The target was a bacterial L-lysine 2,3-aminomutase, possibly just one domain of it: MRKREVGTCNRESNSLEHGLAYIEKNRAIDDVILSGGDPLLLDTESIDRILSKLKSFDHVEVIRIHTRVLCTLPSRITDNLVSVLKKYHPLYINTHFNHPLEITDMAASACAMLADAGIPLGCQTVLLKGINDTPEVMTELMKGLIRMRVRPYYLHHPDPVAGTAHLRPSLETGLNIIKSMRGHISGIAIPHYVIDLPGGYGKVPVTPEYIKSLDGNKAVVENYQGHRCQYLF

The starting binder was a nanobody of 115 residues: EVQLVESGGGLVQAGESLRLSCAASGSSSSIGTMGWYRQPPGKQREGVAAISKRDGTYYAESVKGRFAISKANAKNTVYLQMNSLRPEDTAVYYCKVFGLRDSYWGQGTQVTVSS

Co-folded model of the target and the binder:
Amino acid sequence: MRKREVGTCNRESNSLEHGLAYIEKNRAIDDVILSGGDPLLLDTESIDRILSKLKSFDHVEVIRIHTRVLCTLPSRITDNLVSVLKKYHPLYINTHFNHPLEITDMAASACAMLADAGIPLGCQTVLLKGINDTPEVMTELMKGLIRMRVRPYYLHHPDPVAGTAHLRPSLETGLNIIKSMRGHISGIAIPHYVIDLPGGYGKVPVTPEYIKSLDGNKAVVENYQGHRCQYLF
Amino acid sequence: EVQLVESGGGLVQAGESLRLSCAASGSSSSIGTMGWYRQPPGKQREGVAAISKRDGTYYAESVKGRFAISKANAKNTVYLQMNSLRPEDTAVYYCKVFGLRDSYWGQGTQVTVSS
């Protein structure tokens, strides 16, 4: 296991300390995700202490924070918080936006403060039937993210659980959205469309099929406009 | 080309209600997602509410529970019912149709809420 997720939820300070001790002892772990609760709702002193501890582990190469705060409580991003976070590069922040209406001036300002401090920002989005499941809405969201220096990372197909089946679109819907973007907007604005395999077998990308045939050293490839070209390889 | 005409703005007292309307017309009879944005004095335009072709609704947190977006599909018209208005709701309200390359905007209608 190269990656370890540590929950920062709450009332279980022993749980966090146990997670940190586990990472310290398991030197194969080189990628640490702070998540749960929301890590940025901890007070700034607690965040500083946790990051300082993780940074003291010489085998930990990457620290990531998963937070909704940039969307849900952008005022939490203060000069004081940023001054603490920027001590711990390389540090990555992944956040969540699902609709262009969530991109507010306060969210954009919070993102700018973090980006100005040299913290790379990414976004995970969930494809939601009847809310953001059209090319037009999703494209506006993705363009809005890159204007804030937030790199779209994943577009998640919704899991079939938790009474949310009415929000679950077809896979074709998500594929058509990705297809509508490729070749039409900047490549940095196009997320990886993914599904979570049942039983904890991980995430896999779901992509339009651009290679239409392979025969020896030849491929027939269809571009974003539907033009078919022969590619020699 | 889509043309958008807003109506229903005006001056009201805090706590009162207004209903905005936006009629869409043009070459397309099948209008997709529509929404409302607003530009408060001295601020950038911000999203208020959106409604999809399938009637899914989305609201900015600042208006959730007070505003309601709806459609009359036969008329290509979107409405914004604004209840319990506050002085901070004062803005020019713009209707929008989401487009793949370009969105279409109305001319805007002024809503002023006095304390």

The site on the target combined helical stretches (Pro100 to Asp105, Pro135 to Lys143, and Ser180 and Met181) with loop residues (His99, and Gly130 to Thr134). At the start, the nanobody's framework residues Tyr37 and Gln44 lay against target Leu101 and Asp105, and its three binding loops, the CDRs, made the other contacts. Nanobody residues are numbered sequentially here, not by an antibody scheme. Every structure and outcome was computed rather than measured, so the effects on binding are at best reasonable guesses.

The first trial combined Ser52→Tyr and Tyr58→Thr in CDR2 with Lys96→His in CDR3. Ser52 had grazed target Gly130, Tyr58 had covered target His99, Leu101, Glu102 and Ile131 with a hydrogen bond to Glu102, and Lys96 had formed a salt bridge with target Glu140. The variant ranked far worse than the start and could not be placed confidently on the target. Giving up both a broad ring and a charge pair was a plausible cause.

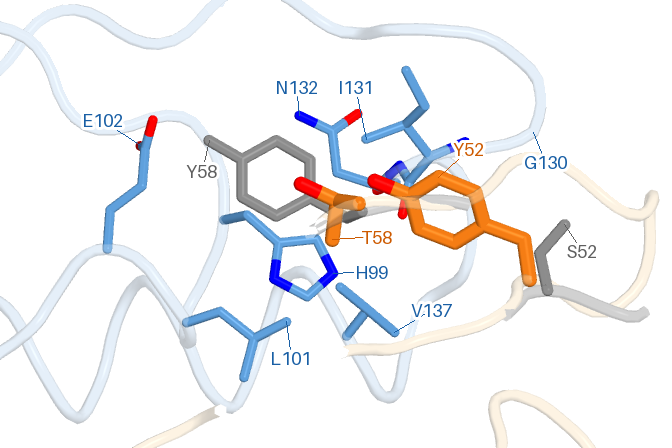
Tyr58→Thr and Ser52→Tyr, laid onto the earlier pose near target His99, Leu101, Glu102, Gly130 and Ile131, with old side chains gray, new ones orange and target residues blue. These views use one predicted model apiece and draw its polar contacts as dashes; the discussion ignores those that don't recur across predictions.

Trial 2 returned to the start with Tyr58→Phe and, in CDR3, Leu100→Gln and Arg101→Lys. Tyr58 had its four target neighbors, Leu100 rested on target Pro135, and Arg101 brushed target Lys143 and His184. This design ranked better and became the running best. Phe58 kept all four neighbors without the hydrogen bond, and Lys101 made no steady contact. Gln100 lay against target Pro135, Glu136 and Thr139 and hydrogen-bonded to Thr139 and Ser180. Its amide probably suited hydroxyls that leucine could not pair with, although the three swaps shared the credit.

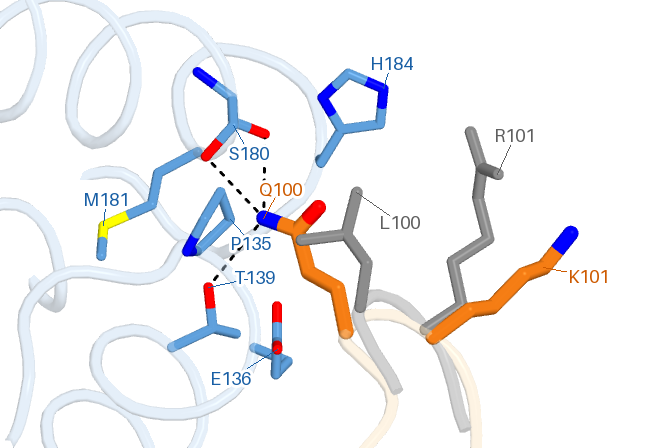
Leu100→Gln and Arg101→Lys near target Pro135, Glu136, Thr139, Ser180 and His184.

Trial 3 made Ser52→Gln and, in CDR3, Gly99→Ser. In the running best, Ser52 hydrogen-bonded to the backbone of target Gly130, while Gly99 only skimmed target Glu136. The pair ranked better and was carried forward. Gln52 lay against Gly130 and reached a hydrogen bond with target Asp133, whereas Ser99 stayed marginal. Binder Thr33 also gained packing and hydrogen bonds with Glu136, as Gln100 let go of it. The longer reach at 52 and the new bonds from Thr33 may both have helped.

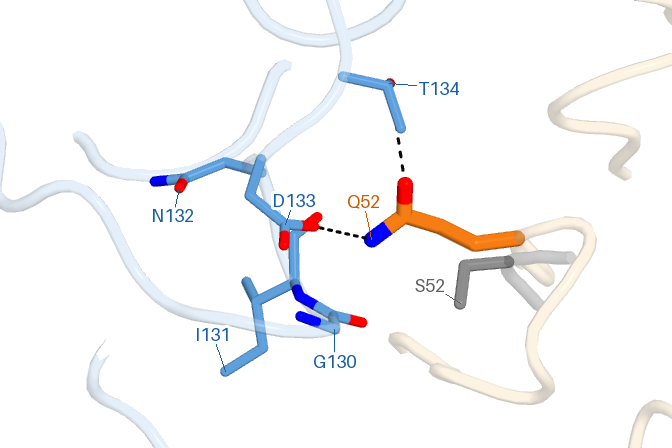
Ser52→Gln beside the target loop from Gly130 to Thr134.

Trial 4 tested Gln100→His and Ser103→Asn in CDR3. Gln100 had been packed against target Pro135 and Thr139, with hydrogen bonds to Thr139, Ser180 and, from its backbone, Lys143; Ser103 had hardly met target Glu140. Together they ranked far worse. His100 merely leaned on Ser180, and binder Gln52 lost its packing against target Gly130. Asn103 gained a hydrogen bond to Glu140, apparently too little to replace the glutamine's network.

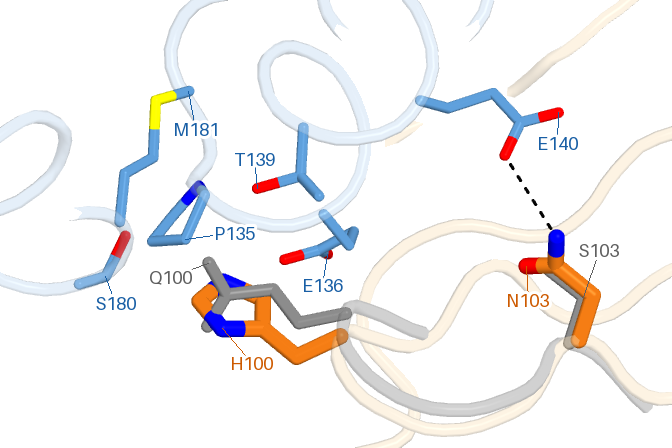
Gln100→His and Ser103→Asn near target Pro135, Thr139, Glu140 and Ser180.

Trial 5 was a single swap in CDR2, Arg54→Ala, at a residue that had only brushed target Asp133. It ranked better, and Ala54 joined the running best. The alanine made no steady contact with the target, so its contacts did not explain the gain. Perhaps a long, flexible arginine without a firm partner had been a burden.

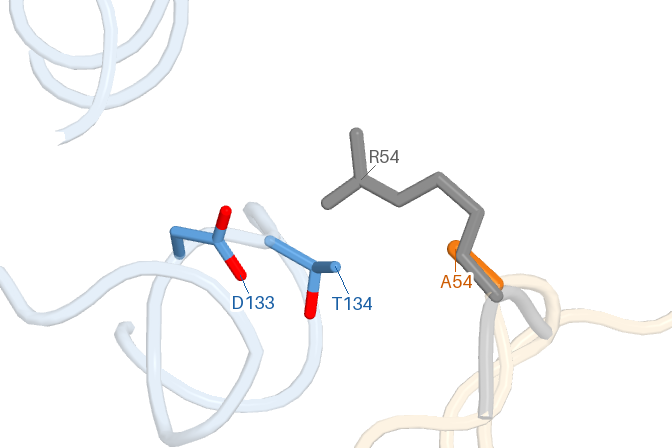
Arg54→Ala near target Asp133 and Thr134.

Trial 6 replaced two glycines, with Gly32→Thr in CDR1 and Gly56→Asn in CDR2. They had been in faint contact with target Glu136 and Gly130, respectively. The result ranked far worse than the running best, and no reliable binding pose emerged. Glycine fits tight spaces and permits unusual backbone angles, so either swap might have crowded the interface or reshaped a loop.

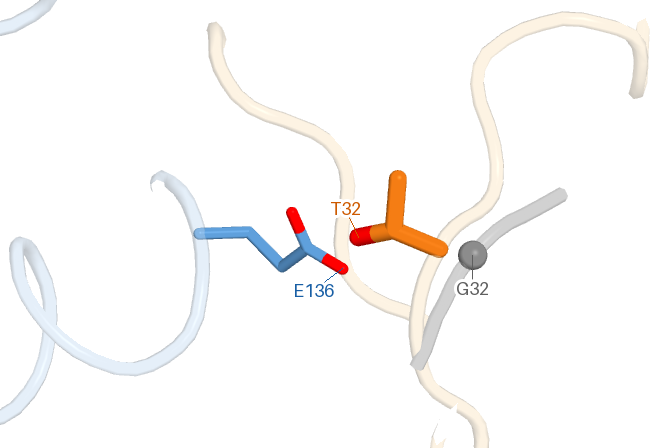
Gly32→Thr, laid onto the earlier pose beside target Glu136.

Trial 7 paired Thr57→Ile with Phe58→Leu in CDR2. Thr57 had grazed target Gly130, and Phe58 had spanned target His99, Leu101, Glu102 and Ile131. This variant ranked far worse. Ile57 stayed peripheral, while Leu58 reached only His99 and Leu101. Binder Thr33 lost its hold on target Glu136, although binder Phe98 picked up target Pro100 and Ser103 bonded to target Glu140. Leucine probably offered too little surface to replace the flat ring.

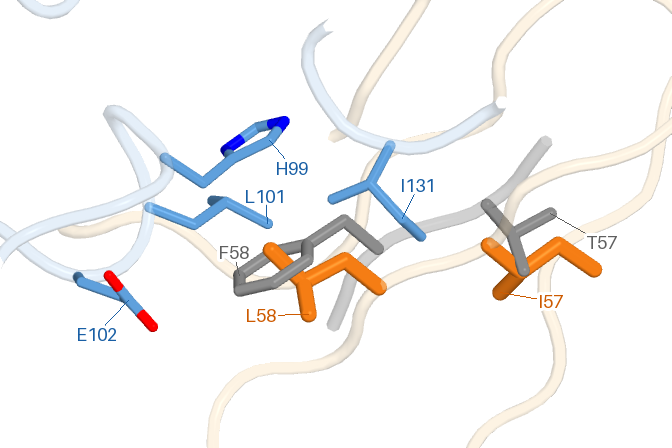
Phe58→Leu and Thr57→Ile near target His99, Leu101, Glu102 and Ile131.

In trial 8 came Gly32→Glu, Phe98→Arg and Gln100→His. Gly32 had sat at the edge of target Glu136, Phe98 in CDR3 had lain against Glu136 and Glu140, and Gln100 had bonded to target Thr139 and Ser180. The combination ranked far worse, with its placement uncertain. Arginine near two glutamates might have seemed attractive, but the variant also gave up a ring, lost the amide at 100 and put an acid near Glu136. Any of these could have been responsible.

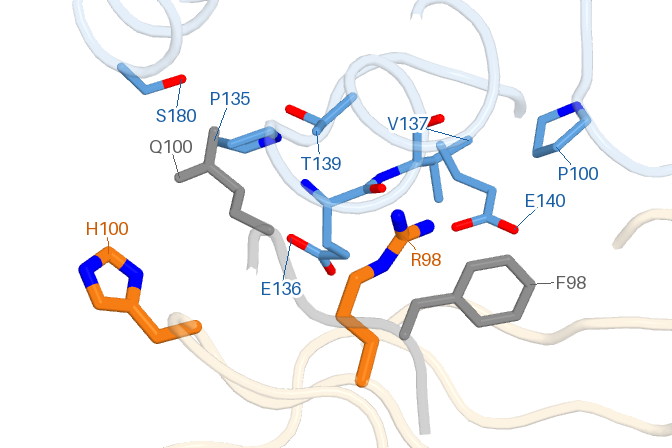
Gln100→His and Phe98→Arg, laid onto the earlier pose near target Glu136, Thr139, Glu140 and Ser180.

Trial 9 introduced Gly32→Ser and Gly56→Leu, where the binder's glycines had skimmed target Glu136 and Gly130. It ranked far worse and yielded no dependable pose. A second, different pair of side chains had now given the same result, suggesting that at least one of these positions needed glycine.

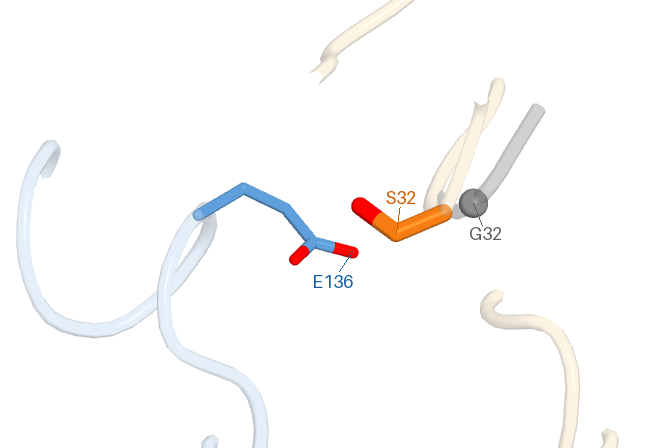
Gly32→Ser, laid onto the earlier pose next to target Glu136.

Trial 10 made Gln52→Gly alone. By then Gln52 rested on target Gly130 and Thr134 and hydrogen-bonded to Asp133 and the backbone of Ile131. Removing its side chain left a design that ranked far worse. Gly52 had no lasting contact with the target. Because nothing else was swapped, this was good evidence that the glutamine mattered, most likely by holding that polar loop at several points.

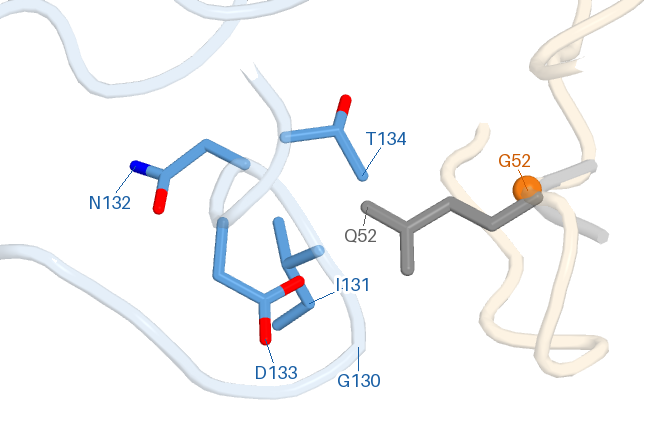
Gln52→Gly beside target Gly130, Ile131, Asp133 and Thr134.

Trial 11 was Thr33→Ser in CDR1. Thr33 had packed against target Glu136 and Val137, bonding to Glu136 through both side chain and backbone. The serine version ranked worse. It kept every interaction with Glu136 but lost Val137. New contacts elsewhere, from binder Ala50 to target Leu101 and from Gln52 to target Asp133 and Thr134, did not compensate. The missing methyl group had probably supplied useful nonpolar contact with the valine.

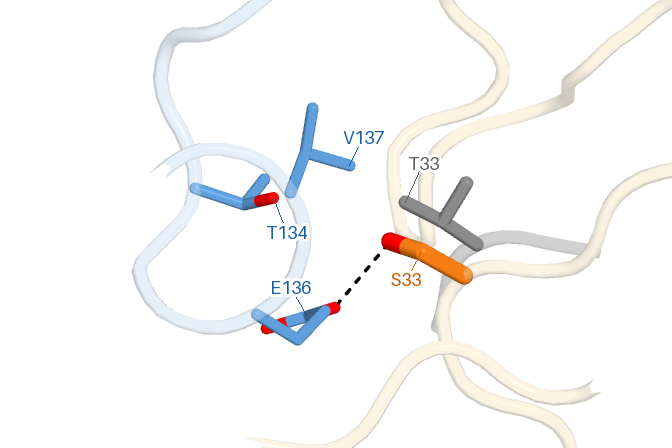
Thr33→Ser near target Thr134, Glu136 and Val137.

Trial 12 brought together Gln52→Arg, Phe58→Met and Ser99→Ala. Gln52 had held the target loop around Asp133, Phe58 had covered the four-residue patch around target Leu101, and Ser99 had just reached target Glu136. The three ranked far worse than the running best. Arg52 formed a salt bridge with Asp133 and still touched Thr134, but lost Gly130 and Ile131. Met58 retained only His99 and Ile131, and Ala99 remained marginal. Binder Thr33 came off Glu136, while Ala50 and Phe98 gained packing on target Leu101 and Val137. The new charge pair seemingly could not offset so many losses.

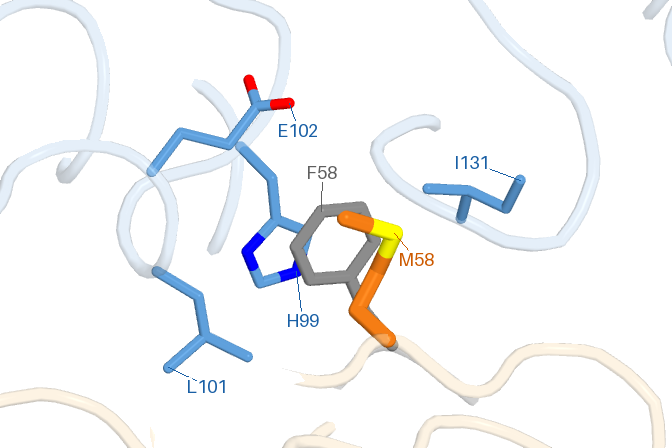
Phe58→Met near target His99, Leu101, Glu102 and Ile131.

Trial 13 combined Thr57→Ser with Phe98→Ala. Thr57 had scarcely touched target Gly130, while Phe98 had pressed against target Glu136 and Glu140. The design ranked far worse, and its position on the target was unresolved. Losing the ring was the likelier cause, since even glutamates have nonpolar stems to pack against, but that swap was not tested alone.

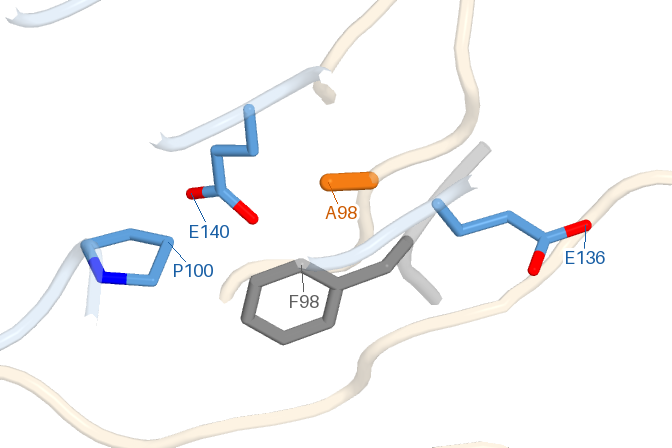
Phe98→Ala near target Pro100, Glu136 and Glu140.

Trial 14 tried Gln100→Tyr by itself. The glutamine had touched target Pro135 and Thr139 and hydrogen-bonded to Thr139, Ser180 and, through its backbone, Lys143. With tyrosine the design ranked far worse. Tyr100 lay against Thr139 and target His184 and kept the backbone bond, but lost Pro135 and both side-chain hydrogen bonds. As with histidine, a rigid ring seemed unable to put its polar atoms where the flexible amide had.

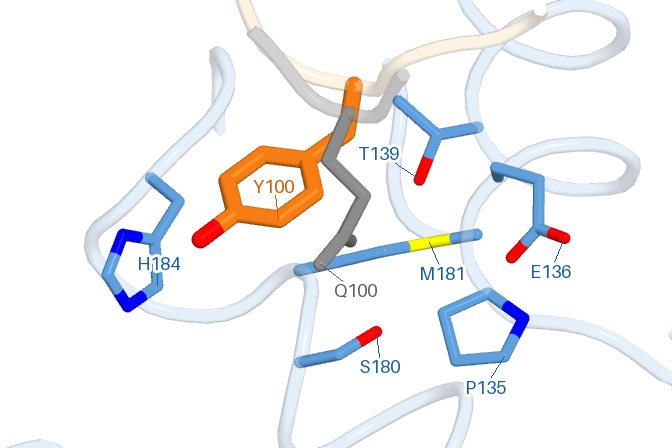
Gln100→Tyr near target Pro135, Thr139, Ser180 and His184.

Trial 15 made Gly56→Ser and Ser99→Asp, at residues lightly touching target Gly130 and Glu136, respectively. It ranked far worse, and no trustworthy pose was found. The aspartate might have been repelled by Glu136, or the side chain at 56 might have disturbed CDR2.

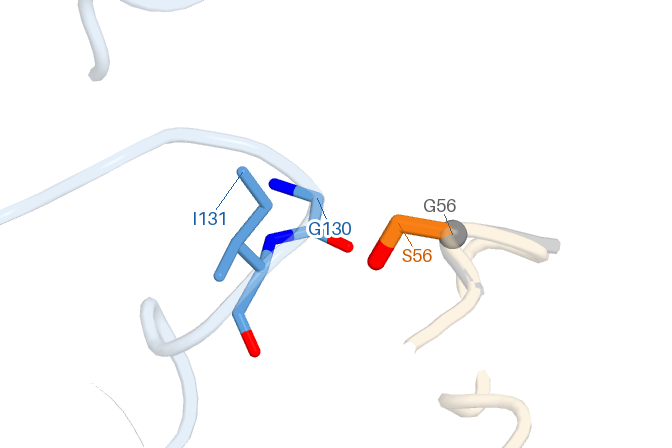
Gly56→Ser, laid onto the earlier pose near target Gly130 and Ile131.

Trial 16 paired Gly56→Ser with Ser103→Ile. Gly56 had bordered target Gly130, and Ser103 had grazed target Glu140. This too ranked far worse, without a convincing placement. Every variant that replaced Gly56 had now behaved this way, whatever the accompanying swap, which pointed to the glycine without isolating it.

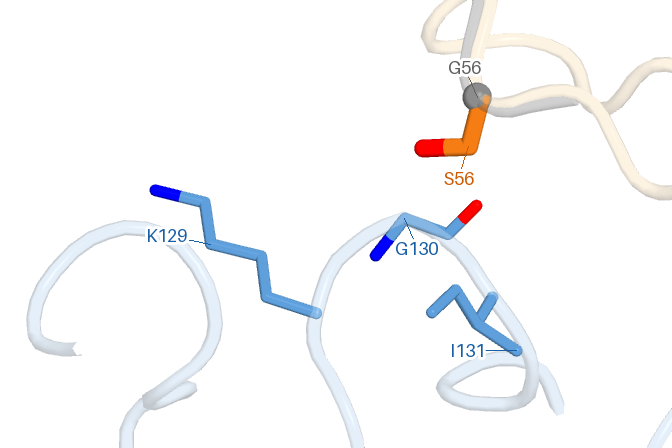
Gly56→Ser, laid onto the earlier pose near target Lys129, Gly130 and Ile131.

Trial 17 tested Phe58→Trp and Lys101→Phe. Phe58 had lain across target His99, Leu101, Glu102 and Ile131, and Lys101 had made slight contact with target Lys143. The variant ranked far worse and had no well-defined pose. Tryptophan may have been too bulky for the patch, though the new ring at 101 could equally have upset CDR3.

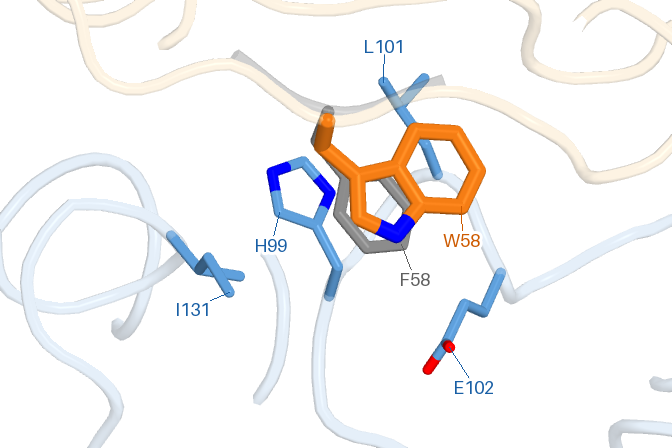
Phe58→Trp near target His99, Leu101, Glu102 and Ile131.

The overall best was the design from trial 5, carrying Ser52→Gln, Arg54→Ala, Tyr58→Phe, Gly99→Ser, Leu100→Gln and Arg101→Lys. It ranked far better than the start, and its predicted interface was moderately confident. Its sequence was: EVQLVESGGGLVQAGESLRLSCAASGSSSSIGTMGWYRQPPGKQREGVAAIQKADGTFYAESVKGRFAISKANAKNTVYLQMNSLRPEDTAVYYCKVFSQKDSYWGQGTQVTVSS

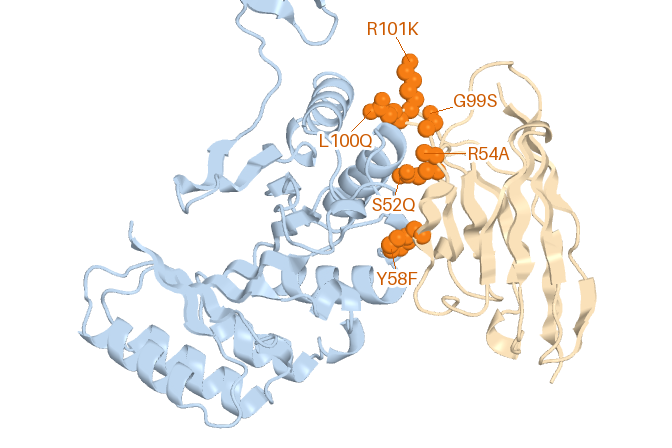
The whole final complex, with the target pale blue, the binder pale orange and side chains that differ from the start as orange spheres.

The predictions favored a binder with two glutamines, one at 52 to hold the target loop from Gly130 to Thr134 and one at 100 to bond with target Thr139 and Ser180. At 33 they favored threonine, which offered a hydroxyl to target Glu136 and a methyl group to Val137. Single swaps supported all three choices. Evidence from combined swaps favored a six-membered aromatic ring at 58, over target His99, Leu101, Glu102 and Ile131, and phenylalanine at 98, against target Glu136 and Glu140. Binder Lys96 paired with Glu140, and the untested Tyr37 and Gln44 completed the interface at target Leu101 and Asp105. At 54, alanine was preferred to arginine.

The predictions argued against removing the side chain at 52, trimming it at 33 or putting a ring at 100. Less directly, they argued against replacing Gly32 or Gly56, and against smaller, nonaromatic or bulkier residues at 58. Gaining one hydrogen bond or salt bridge did not rescue designs that gave up several established contacts.